# Antibody recognition of a putative pterin-4-alpha-carbinolamine dehydratase

The surface covered by this antibody Fv was assembled from several parts of its target, a bacterial putative pterin-4-alpha-carbinolamine dehydratase. A loop led into a short helix, a turn between strands presented an aspartate and a glycine, and a neighbouring loop displayed a histidine and a lysine. Nothing was tested at the bench; all structures and effects on binding were computed predictions.

Target sequence: MAQKKCTPCKGGVHPLDSDGIESHLKQLLGWKLQDGALTKTFTFRDYYEITAFVNAVAWIAHREDHHPDITFGYKNCRIVFITHAVKGLTENDFIAAAKVDRIFS

Starting Fv: VH: QVQLQQWGAGLLKPSETLSLTCAVYGGSFSSYYWSWIRQPPGKGLEWIGEINSSGSTDYNPSLKSRVTMSVDTSKNQFSLKVSSVTAADTAVYFCARLLPGPFSSAVWGKGTTVTVSS VL: QSVLTQPPSASGTPGQRVSISCSGSSSNIRGFNVWWYQQLPGTAPKLLIFYNSFRPSGVPDRFSGSKSGTSASLAISGLRSEDEADYYCAAWDSSEEALVFGTGTKVTVL

Predicted structure:
């Protein structure tokens, strides 16, 4: 999944159905549905680790042209993916989430 | 555990502006879309639109020319304005978070009855 | 002109299974996910099903949702008197560029 490339979300893109969501979730570790969005919270030793992580996530979002909502404080960073234009989750959300996990590999 | 409390004027004259506010208690305001939905008497539900904590909006095109939504993140509130009201805008107006979180189902306010007199 | 059509009513006796259809089109149900809401008399709607078949926390498993082609269905197994309510489907519609609600079904428990 992390080796795939996000595709543009132009007209005609459709969200994954229930089976597609469950199948893609099984390929990820620690990601869950929260308010219909693909969500994971990462915990770090200090603020410098978080800011480095946030910059790495921003780079992935830039390269994939698919951007998460990022919320971070002193030790915690929450990453949220959803494709709002289709009111659901697309394969891009899962591809981007898998690439975020690869920051640690 | 998330609760929504809504308020605003319930009786309007034609051409006035409807203004409603919804406050979010017991949970996070950010990272969510917050919606307004209305229900005319004895009828079904109509989606008005939604807004997130950054102020990004998505409005039902049938109402878009008269609708403005806003947020006040310091108070965990979001608001609806509908300009140039007519009798057709008479309805119960609900604020809501339409999708669930991991610890709760989706949440709706109790509704505000709005009547536009002739 | 309703975009999502439901039967106006459905009924059953306690313990029976009741199904509610939601008929849409290629601009909504075929390509987009379906939500189901329960509205008890005099109250706000409550989410029962999202993304076609997922139940939020706190919704009993006797409520189930499914989708096939341009139609969706809500099933209530083991019908109880507290299930007497109005039920609405909802889906995004790409032609209306809006979230649309179905016409509603009143479920009566006999």
């Amino acid at each position: 999944m992390a080796q795939k490339k996000c595709t543009p979300c132009k007209g005609g893109v459709h969200p994954l159905d229930s089976d597609g969501i469950e199948s893609h979730l099984k390929q990820l570790l620690g990601w869950k549905l929260q308010d219909g969005a693909l969500t994971k919270t990462f915990t770090f030793r200090d603020y410098y680790e978080i800011t480095a992580f946030v910059n790495a996530v921003a780079w992935i979002a830039h390269r994939e042209d698919h951007h998460p909502d990022i919320t971070f404080g002193y030790k915690n960073c929450r990453i949220v993916f959803i494709t709002h234009a289709v009111k659901g989750l697309t394969e891009n959300d899962f591809i981007a989430a898998a690439k975020v996990d690869r920051i640690f590999s | 555990q998330v609760q929504l409390q809504q308020w605003g004027a319930g009786l309007l004259k034609p051409s006035e502006t409807l203004s409603l506010t919804c406050a979010v208690y017991g949970g996070s305001f950010s990272s969510y879309y917050w919606s307004w939905i209305r229900q005319p008497p004895g009828k079904g539900l109509e989606w008005i639109g939604e807004i997130n904590s950054s102020g990004s909006t998505d409005y039902n095109p049938s109402l878009k020319s008269r609708v403005t939504m806003s947020v006040d993140t310091s108070k965990n509130q979001f608001s609806l304005k509908v300009s140039s009201v007519t009798a057709a805008d008479t309805a119960v107006y609900f604020c809501a978070r339409l999708l669930p979180g991991p610890f709760s189902s989706a949440v709706w306010g109790k509704g505000t009855t709005v009547t536009v007199s002739s | 002109q309703s975009v999502l059509t439901q039967p106006p009513s459905a009924s059953g006796t306690p313990g029976q299974r009741v199904s509610i259809s939601c008929s849409g089109s290629s601009s909504n149900i075929r390509g987009f996910n379906v939500w189901w809401y329960q509205q008890l008399p005099g109250t706000a709607p409550k989410l029962l099903i999202f993304y076609n078949s997922f139940r939020p926390s706190g919704v009993p498993d006797r409520f189930s949702g499914s989708k096939s082609g341009t139609s969706a269905s809500l099933a209530i197994s083991g019908l109880r008197s507290e299930d007497e309510a109005d039920y609405y489907c909802a889906a995004w519609d790409s032609s209306e560029e809006a979230l649309v609600f179905g016409t509603g079904t009143k479920v009566t428990v006999l």

Antibody residues carry the prefix H: or L: for the heavy or light chain and are numbered sequentially along each chain, without a standard antibody scheme. Unprefixed residues belong to the target. Each variant was made from, and compared with, the reference, meaning the best design up to that point.

In the starting complex, CDR-L1 lay along H14, P15 and L16, and CDR-L2 met the helix at S18, I21 and E22. CDR-H1 and CDR-H3 converged on the turn at D35 and G36, while acidic side chains from CDR-H2 faced H84 and K87.

## The CDR-L2 tyrosine and the charged patches

With L:Y51N/L:E97K, predicted binding deteriorated sharply against the reference. L:Y51 had rested on I21, G36 and G88, hydrogen bonding through its backbone to S18 and through its hydroxyl to the backbone of G36. L:E97 had made no lasting contact. The variant could not be placed reliably on the target, so its new contacts were unknown. Asparagine is too short to reproduce the reach and packing of tyrosine, which made L:Y51N the likelier cause, although the charge reversal could have contributed.

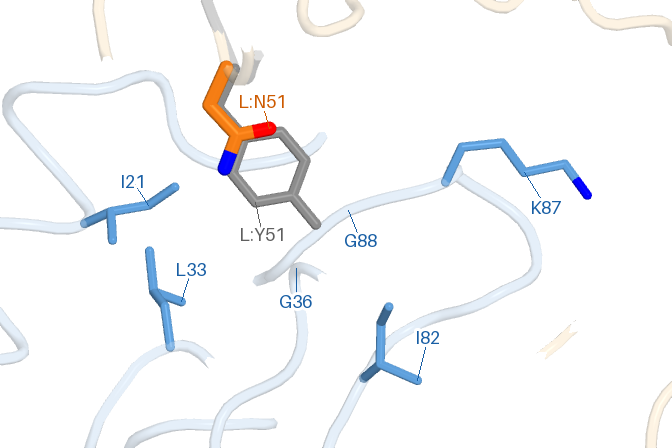
The L:Y51N site near I21, G36 and G88, with the old side chain in gray, the new one in orange and target residues in blue. Throughout, dashed lines are the polar contacts of just the one model drawn; the text follows the consensus of the predictions, so the two can differ.

The verdict on H:E50Q was much poorer predicted binding. The glutamate had formed a hydrogen bond to H84 and a salt bridge with K87, and with glutamine no dependable binding mode emerged. Glutamine keeps nearly the same shape and can still form hydrogen bonds, so the result suggested that this loop of the target called for the carboxylate itself.

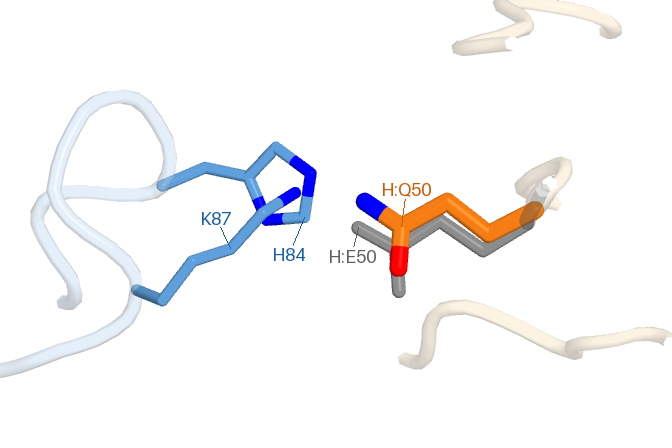
H:E50Q beside target residues H84 and K87.

In the H:Y32D/H:D58L variant, interaction with the target was predicted to be disfavoured. H:Y32 had lain against D35 and hydrogen bonded to it, while H:D58 had paired with K87. Neither replacement kept a steady contact. An aspartate offers D35 only a like charge, and leucine cannot form a salt bridge, so either mutation could have accounted for the loss.

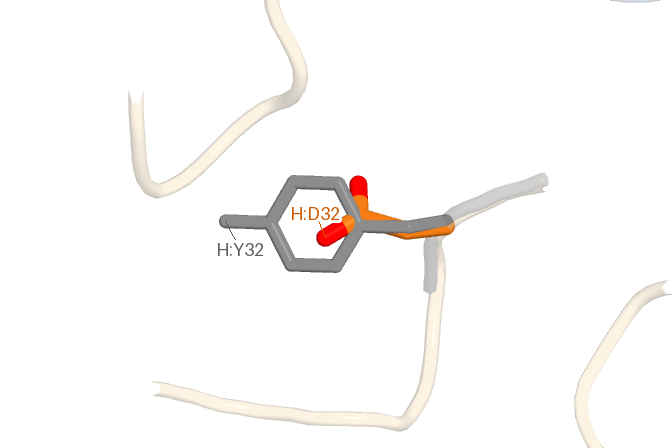
The H:Y32D site, with no target residue near enough to be drawn.

Taken as a pair, H:Y32K/L:G31A was expected to bind far less tightly than the reference. The tyrosine's contacts with D35 were again removed, and L:G31 had supplied a backbone hydrogen bond to H14. Although lysine might seem a natural partner for D35, the variant had no well-defined position on the target. The missing ring may have mattered, or the added methyl group may have disturbed a CDR-L1 conformation that relied on glycine; the two effects could not be separated.

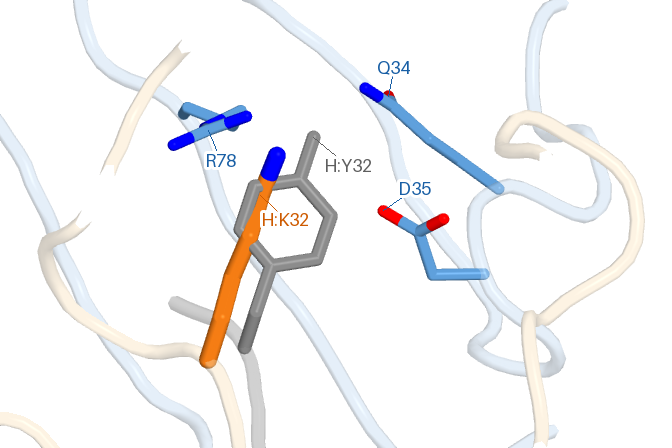
H:Y32K with target residues Q34, D35 and R78.

## Aromatic contacts on both chains

For L:F32D, computed binding fell far below that of the reference. The phenyl ring had covered H14, P15 and V86, and the aspartate variant gave no trustworthy complex. Proline, valine and the face of a histidine offer good surfaces for an aromatic ring. A small, strongly hydrated carboxylate would probably cover them poorly and be costly to bury.

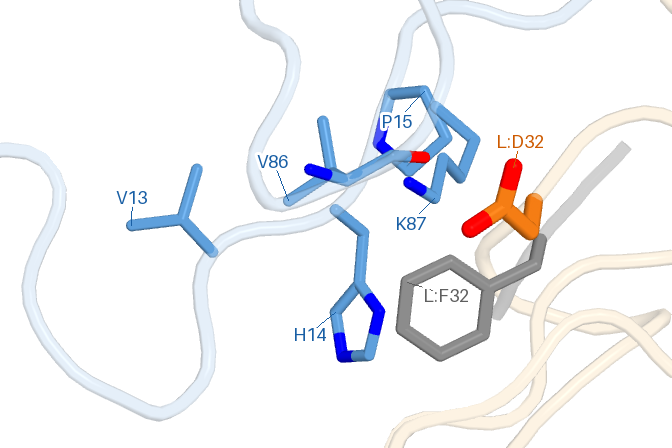
L:F32D among target residues H14, P15 and V86.

The result for L:N33F/L:Y51F was a large loss of predicted binding. The amide of L:N33 had hydrogen bonded to the backbone of L16, as the hydroxyl of L:Y51 had to that of G36. Phenylalanine can do neither, and at L:33 it also added bulk. The arrangement of the new complex was uncertain, and this variant alone could not apportion the damage.

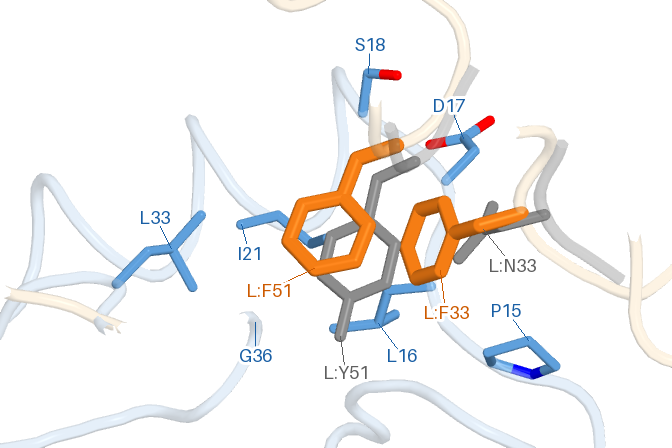
L:N33F and L:Y51F with nearby target residues, including L16, S18, I21 and G36.

Under the single mutation L:Y51F, the modelled interaction was strongly disfavoured. Only the hydroxyl had been removed, yet the Fv no longer took up a reliable position. The ring that had met I21, G36 and G88 was evidently insufficient, which pointed to the hydrogen bond with the G36 backbone as an anchor. This mutation could also have sufficed to explain the preceding result, leaving the separate effect of L:N33F unknown.

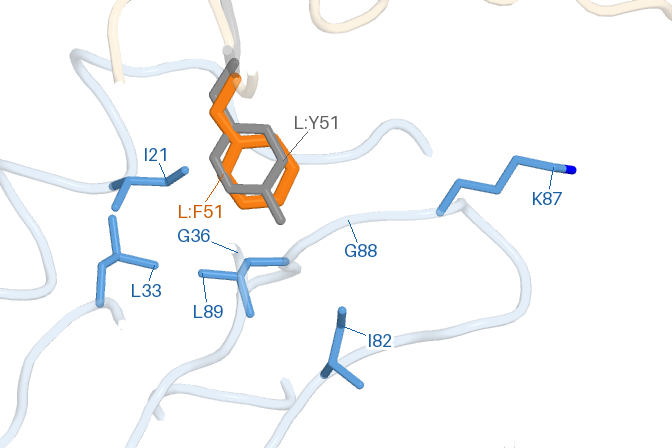
L:Y51F surrounded by target residues including I21, L33, G36 and G88.

Taken alone, H:Y33H was predicted to bind much less tightly than the reference. The tyrosine had leaned on H84, whereas the histidine variant yielded no geometry secure enough to interpret. A smaller, more polar ring may have covered H84 less well, although that contact alone did not explain so large an effect. The starting design remained the reference.

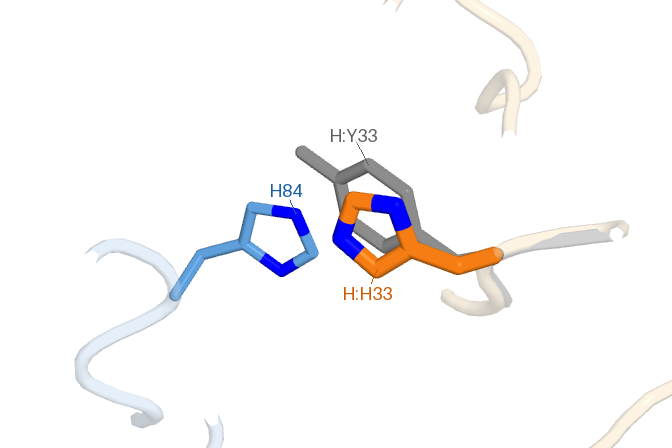
H:Y33H next to target residue H84.

## CDR-H3 and the light-chain face

With H:L99G, predicted binding improved greatly, and the variant became the reference. The leucine had pressed against D35 and G36, while the glycine made no persistent contact. The gains appeared further along CDR-H3, where H:P100 now reached V80 and H:P102 settled against I82 and K87. Removing the side chain, or giving the backbone the freedom of glycine, probably let the loop seat itself better. A residue can touch the target and still keep its neighbours from a closer fit.

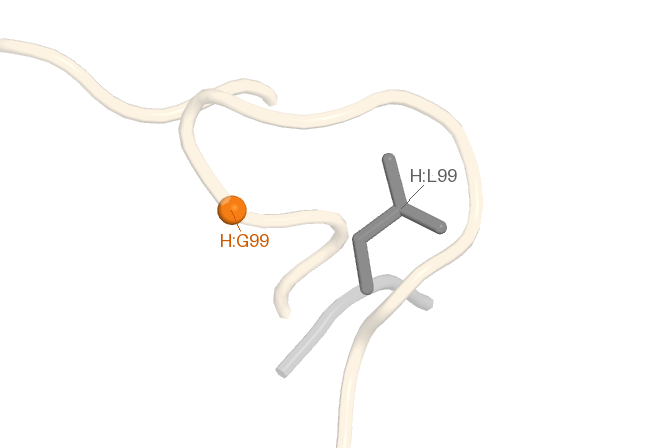
The H:L99G site, where no target residue lies close enough to be shown.

The outcome of L:F54V, made on this new background, was much weaker predicted binding. Phenylalanine had spanned S18, I21 and E22 on the helix together with L33 on a nearby strand; valine only grazed S18 and L33. The backbone hydrogen bond from L:Y51 to S18 also disappeared. A new hydrogen bond from H:S31 to T71 and new packing of L:Y51 against L33 did not compensate. Hydrophobic character was apparently not enough without the breadth of the ring.

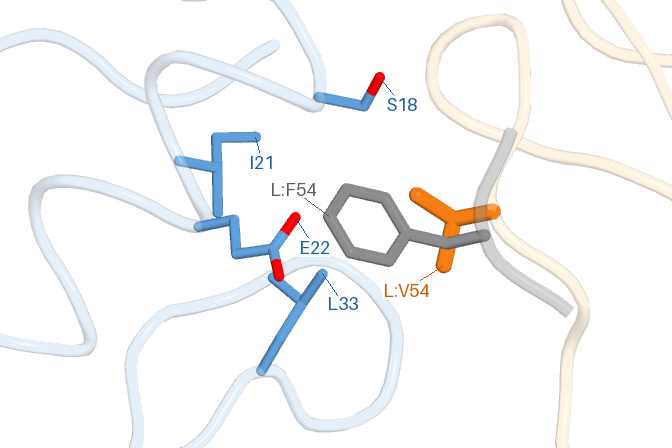
L:F54V facing target residues S18, I21, E22 and L33.

In the H:S104Q/L:F32D variant, association was computed to be heavily disfavoured. H:S104 had only brushed D35 and G36, and L:F32 in this reference had rested on H14 and P15. No credible placement was found for the variant. Because L:F32D had already been very damaging by itself in the starting design, it was the probable cause, and little could be inferred about the glutamine.

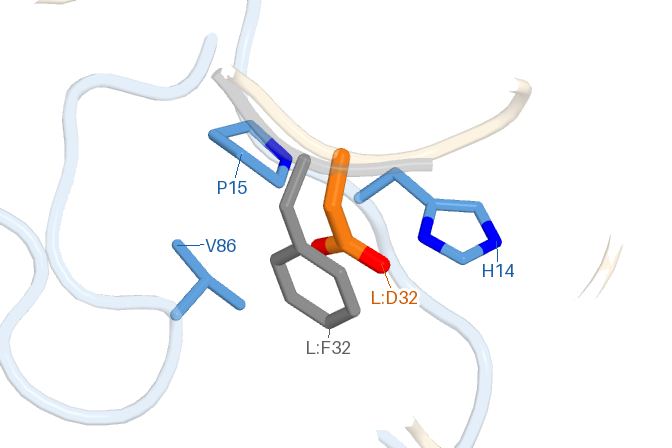
The L:F32D mutation with target residues H14, P15 and V86.

By itself, L:F54N was expected to bind far more weakly than the reference. Asparagine formed a hydrogen bond to S18 but gave up the ring's packing across the helix and L33. Elsewhere, L:F32 regained contact with V86, while L:F50 lost contact with G36. A small polar residue had thus fared poorly, just as a small nonpolar one had, consistent with a need for broad coverage at this position.

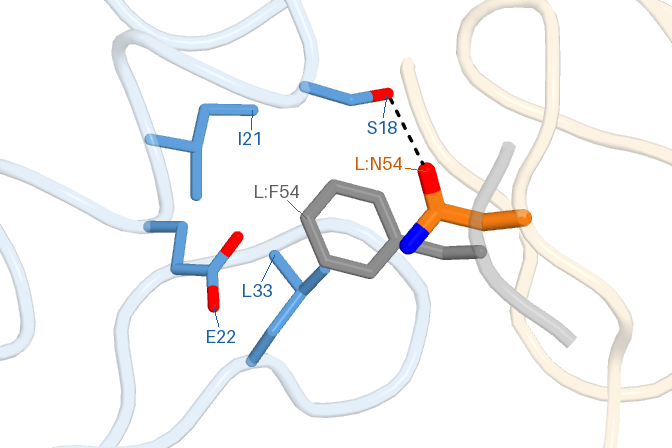
L:F54N opposite target residues S18, I21, E22 and L33.

## Close contacts at the turn, the helix and the H84 loop

With H:S104Q/L:S53T, predicted binding improved, and both mutations joined H:L99G in the new reference. The longer glutamine lay against D35 and G36, which serine had scarcely reached. Threonine preserved the hydrogen bond from L:53 to S18 and added packing on the same residue, presumably through its methyl group. A contact between L:F50 and L33 was lost. Both mutations plausibly filled spare room, but neither was examined alone, so the gain belonged to the pair.

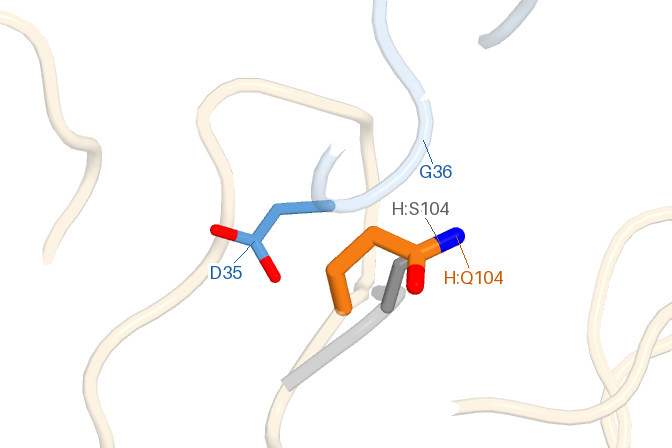
H:S104Q beside target residues D35 and G36.

The finding for H:G101S was poorer predicted binding, and the reference was retained. The glycine had formed a backbone-to-backbone hydrogen bond with D35; serine instead made a packing contact with G36. Even a small side chain may have shifted the loop enough to spoil the main-chain pairing.

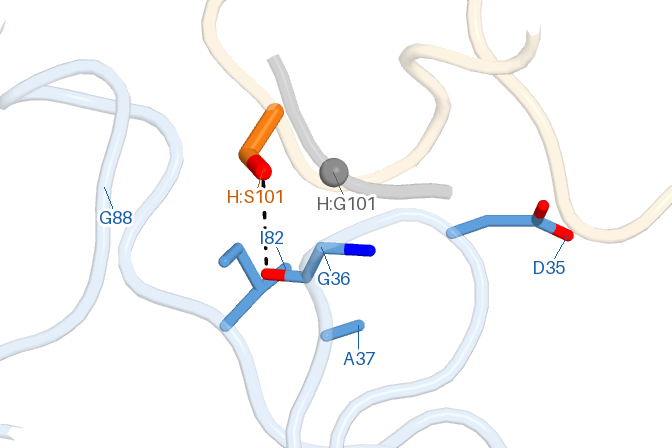
H:G101S near target residues D35, G36 and A37.

Under H:E50Y, interaction with the target was predicted to be strongly disfavoured. In the reference, the glutamate had hydrogen bonded to H84, though it no longer showed the starting salt bridge to K87. The tyrosine variant had no convincing bound arrangement. Crowding by the ring was possible, but the similarly severe result with glutamine suggested loss of the carboxylate as the common cause.

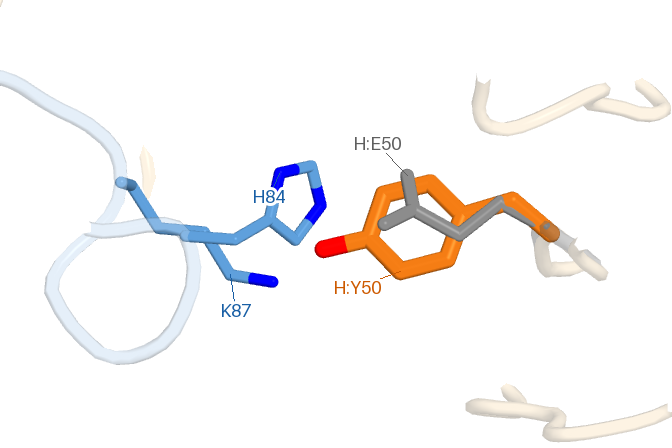
H:E50Y with target residues H84 and K87.

## The assembled interface

The best design overall carried H:L99G/H:S104Q/L:S53T. It was predicted to bind far better than the starting Fv, and its interface was modelled with confidence.

Final Fv: VH: QVQLQQWGAGLLKPSETLSLTCAVYGGSFSSYYWSWIRQPPGKGLEWIGEINSSGSTDYNPSLKSRVTMSVDTSKNQFSLKVSSVTAADTAVYFCARLGPGPFQSAVWGKGTTVTVSS VL: QSVLTQPPSASGTPGQRVSISCSGSSSNIRGFNVWWYQQLPGTAPKLLIFYNTFRPSGVPDRFSGSKSGTSASLAISGLRSEDEADYYCAAWDSSEEALVFGTGTKVTVL

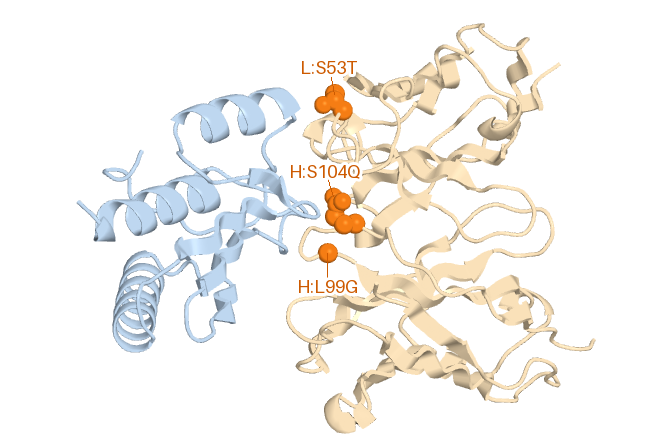
The whole final complex, with the target in pale blue, the binder in pale orange and the side chains that differ from the start as orange spheres.

On the light chain, the predictions favoured large aromatic side chains: phenylalanine at L:32 over H14 and P15, phenylalanine at L:54 across the helix and L33, and tyrosine at L:51, with its hydroxyl directed at the G36 backbone. At H84, they favoured the ring of H:Y33 and the carboxylate of H:E50. The salt bridge from H:D58 to K87 and the hydrogen bonds from L:G31 and L:N33 to H14 and L16 also persisted, although these positions were only ever mutated in combination with others.

At the D35 and G36 turn, the preference was for a closely seated CDR-H3, with glycine at H:99 and H:101 and the adjacent prolines lying against V80, I82 and K87. Modest enlargement was favoured when glutamine at H:104 came together with threonine at L:53. The predictions argued against shrinking the aromatic anchors or making them more polar, removing the L:Y51 hydroxyl, replacing the acid at H:50, and adding a side chain at H:101, where the two backbones met.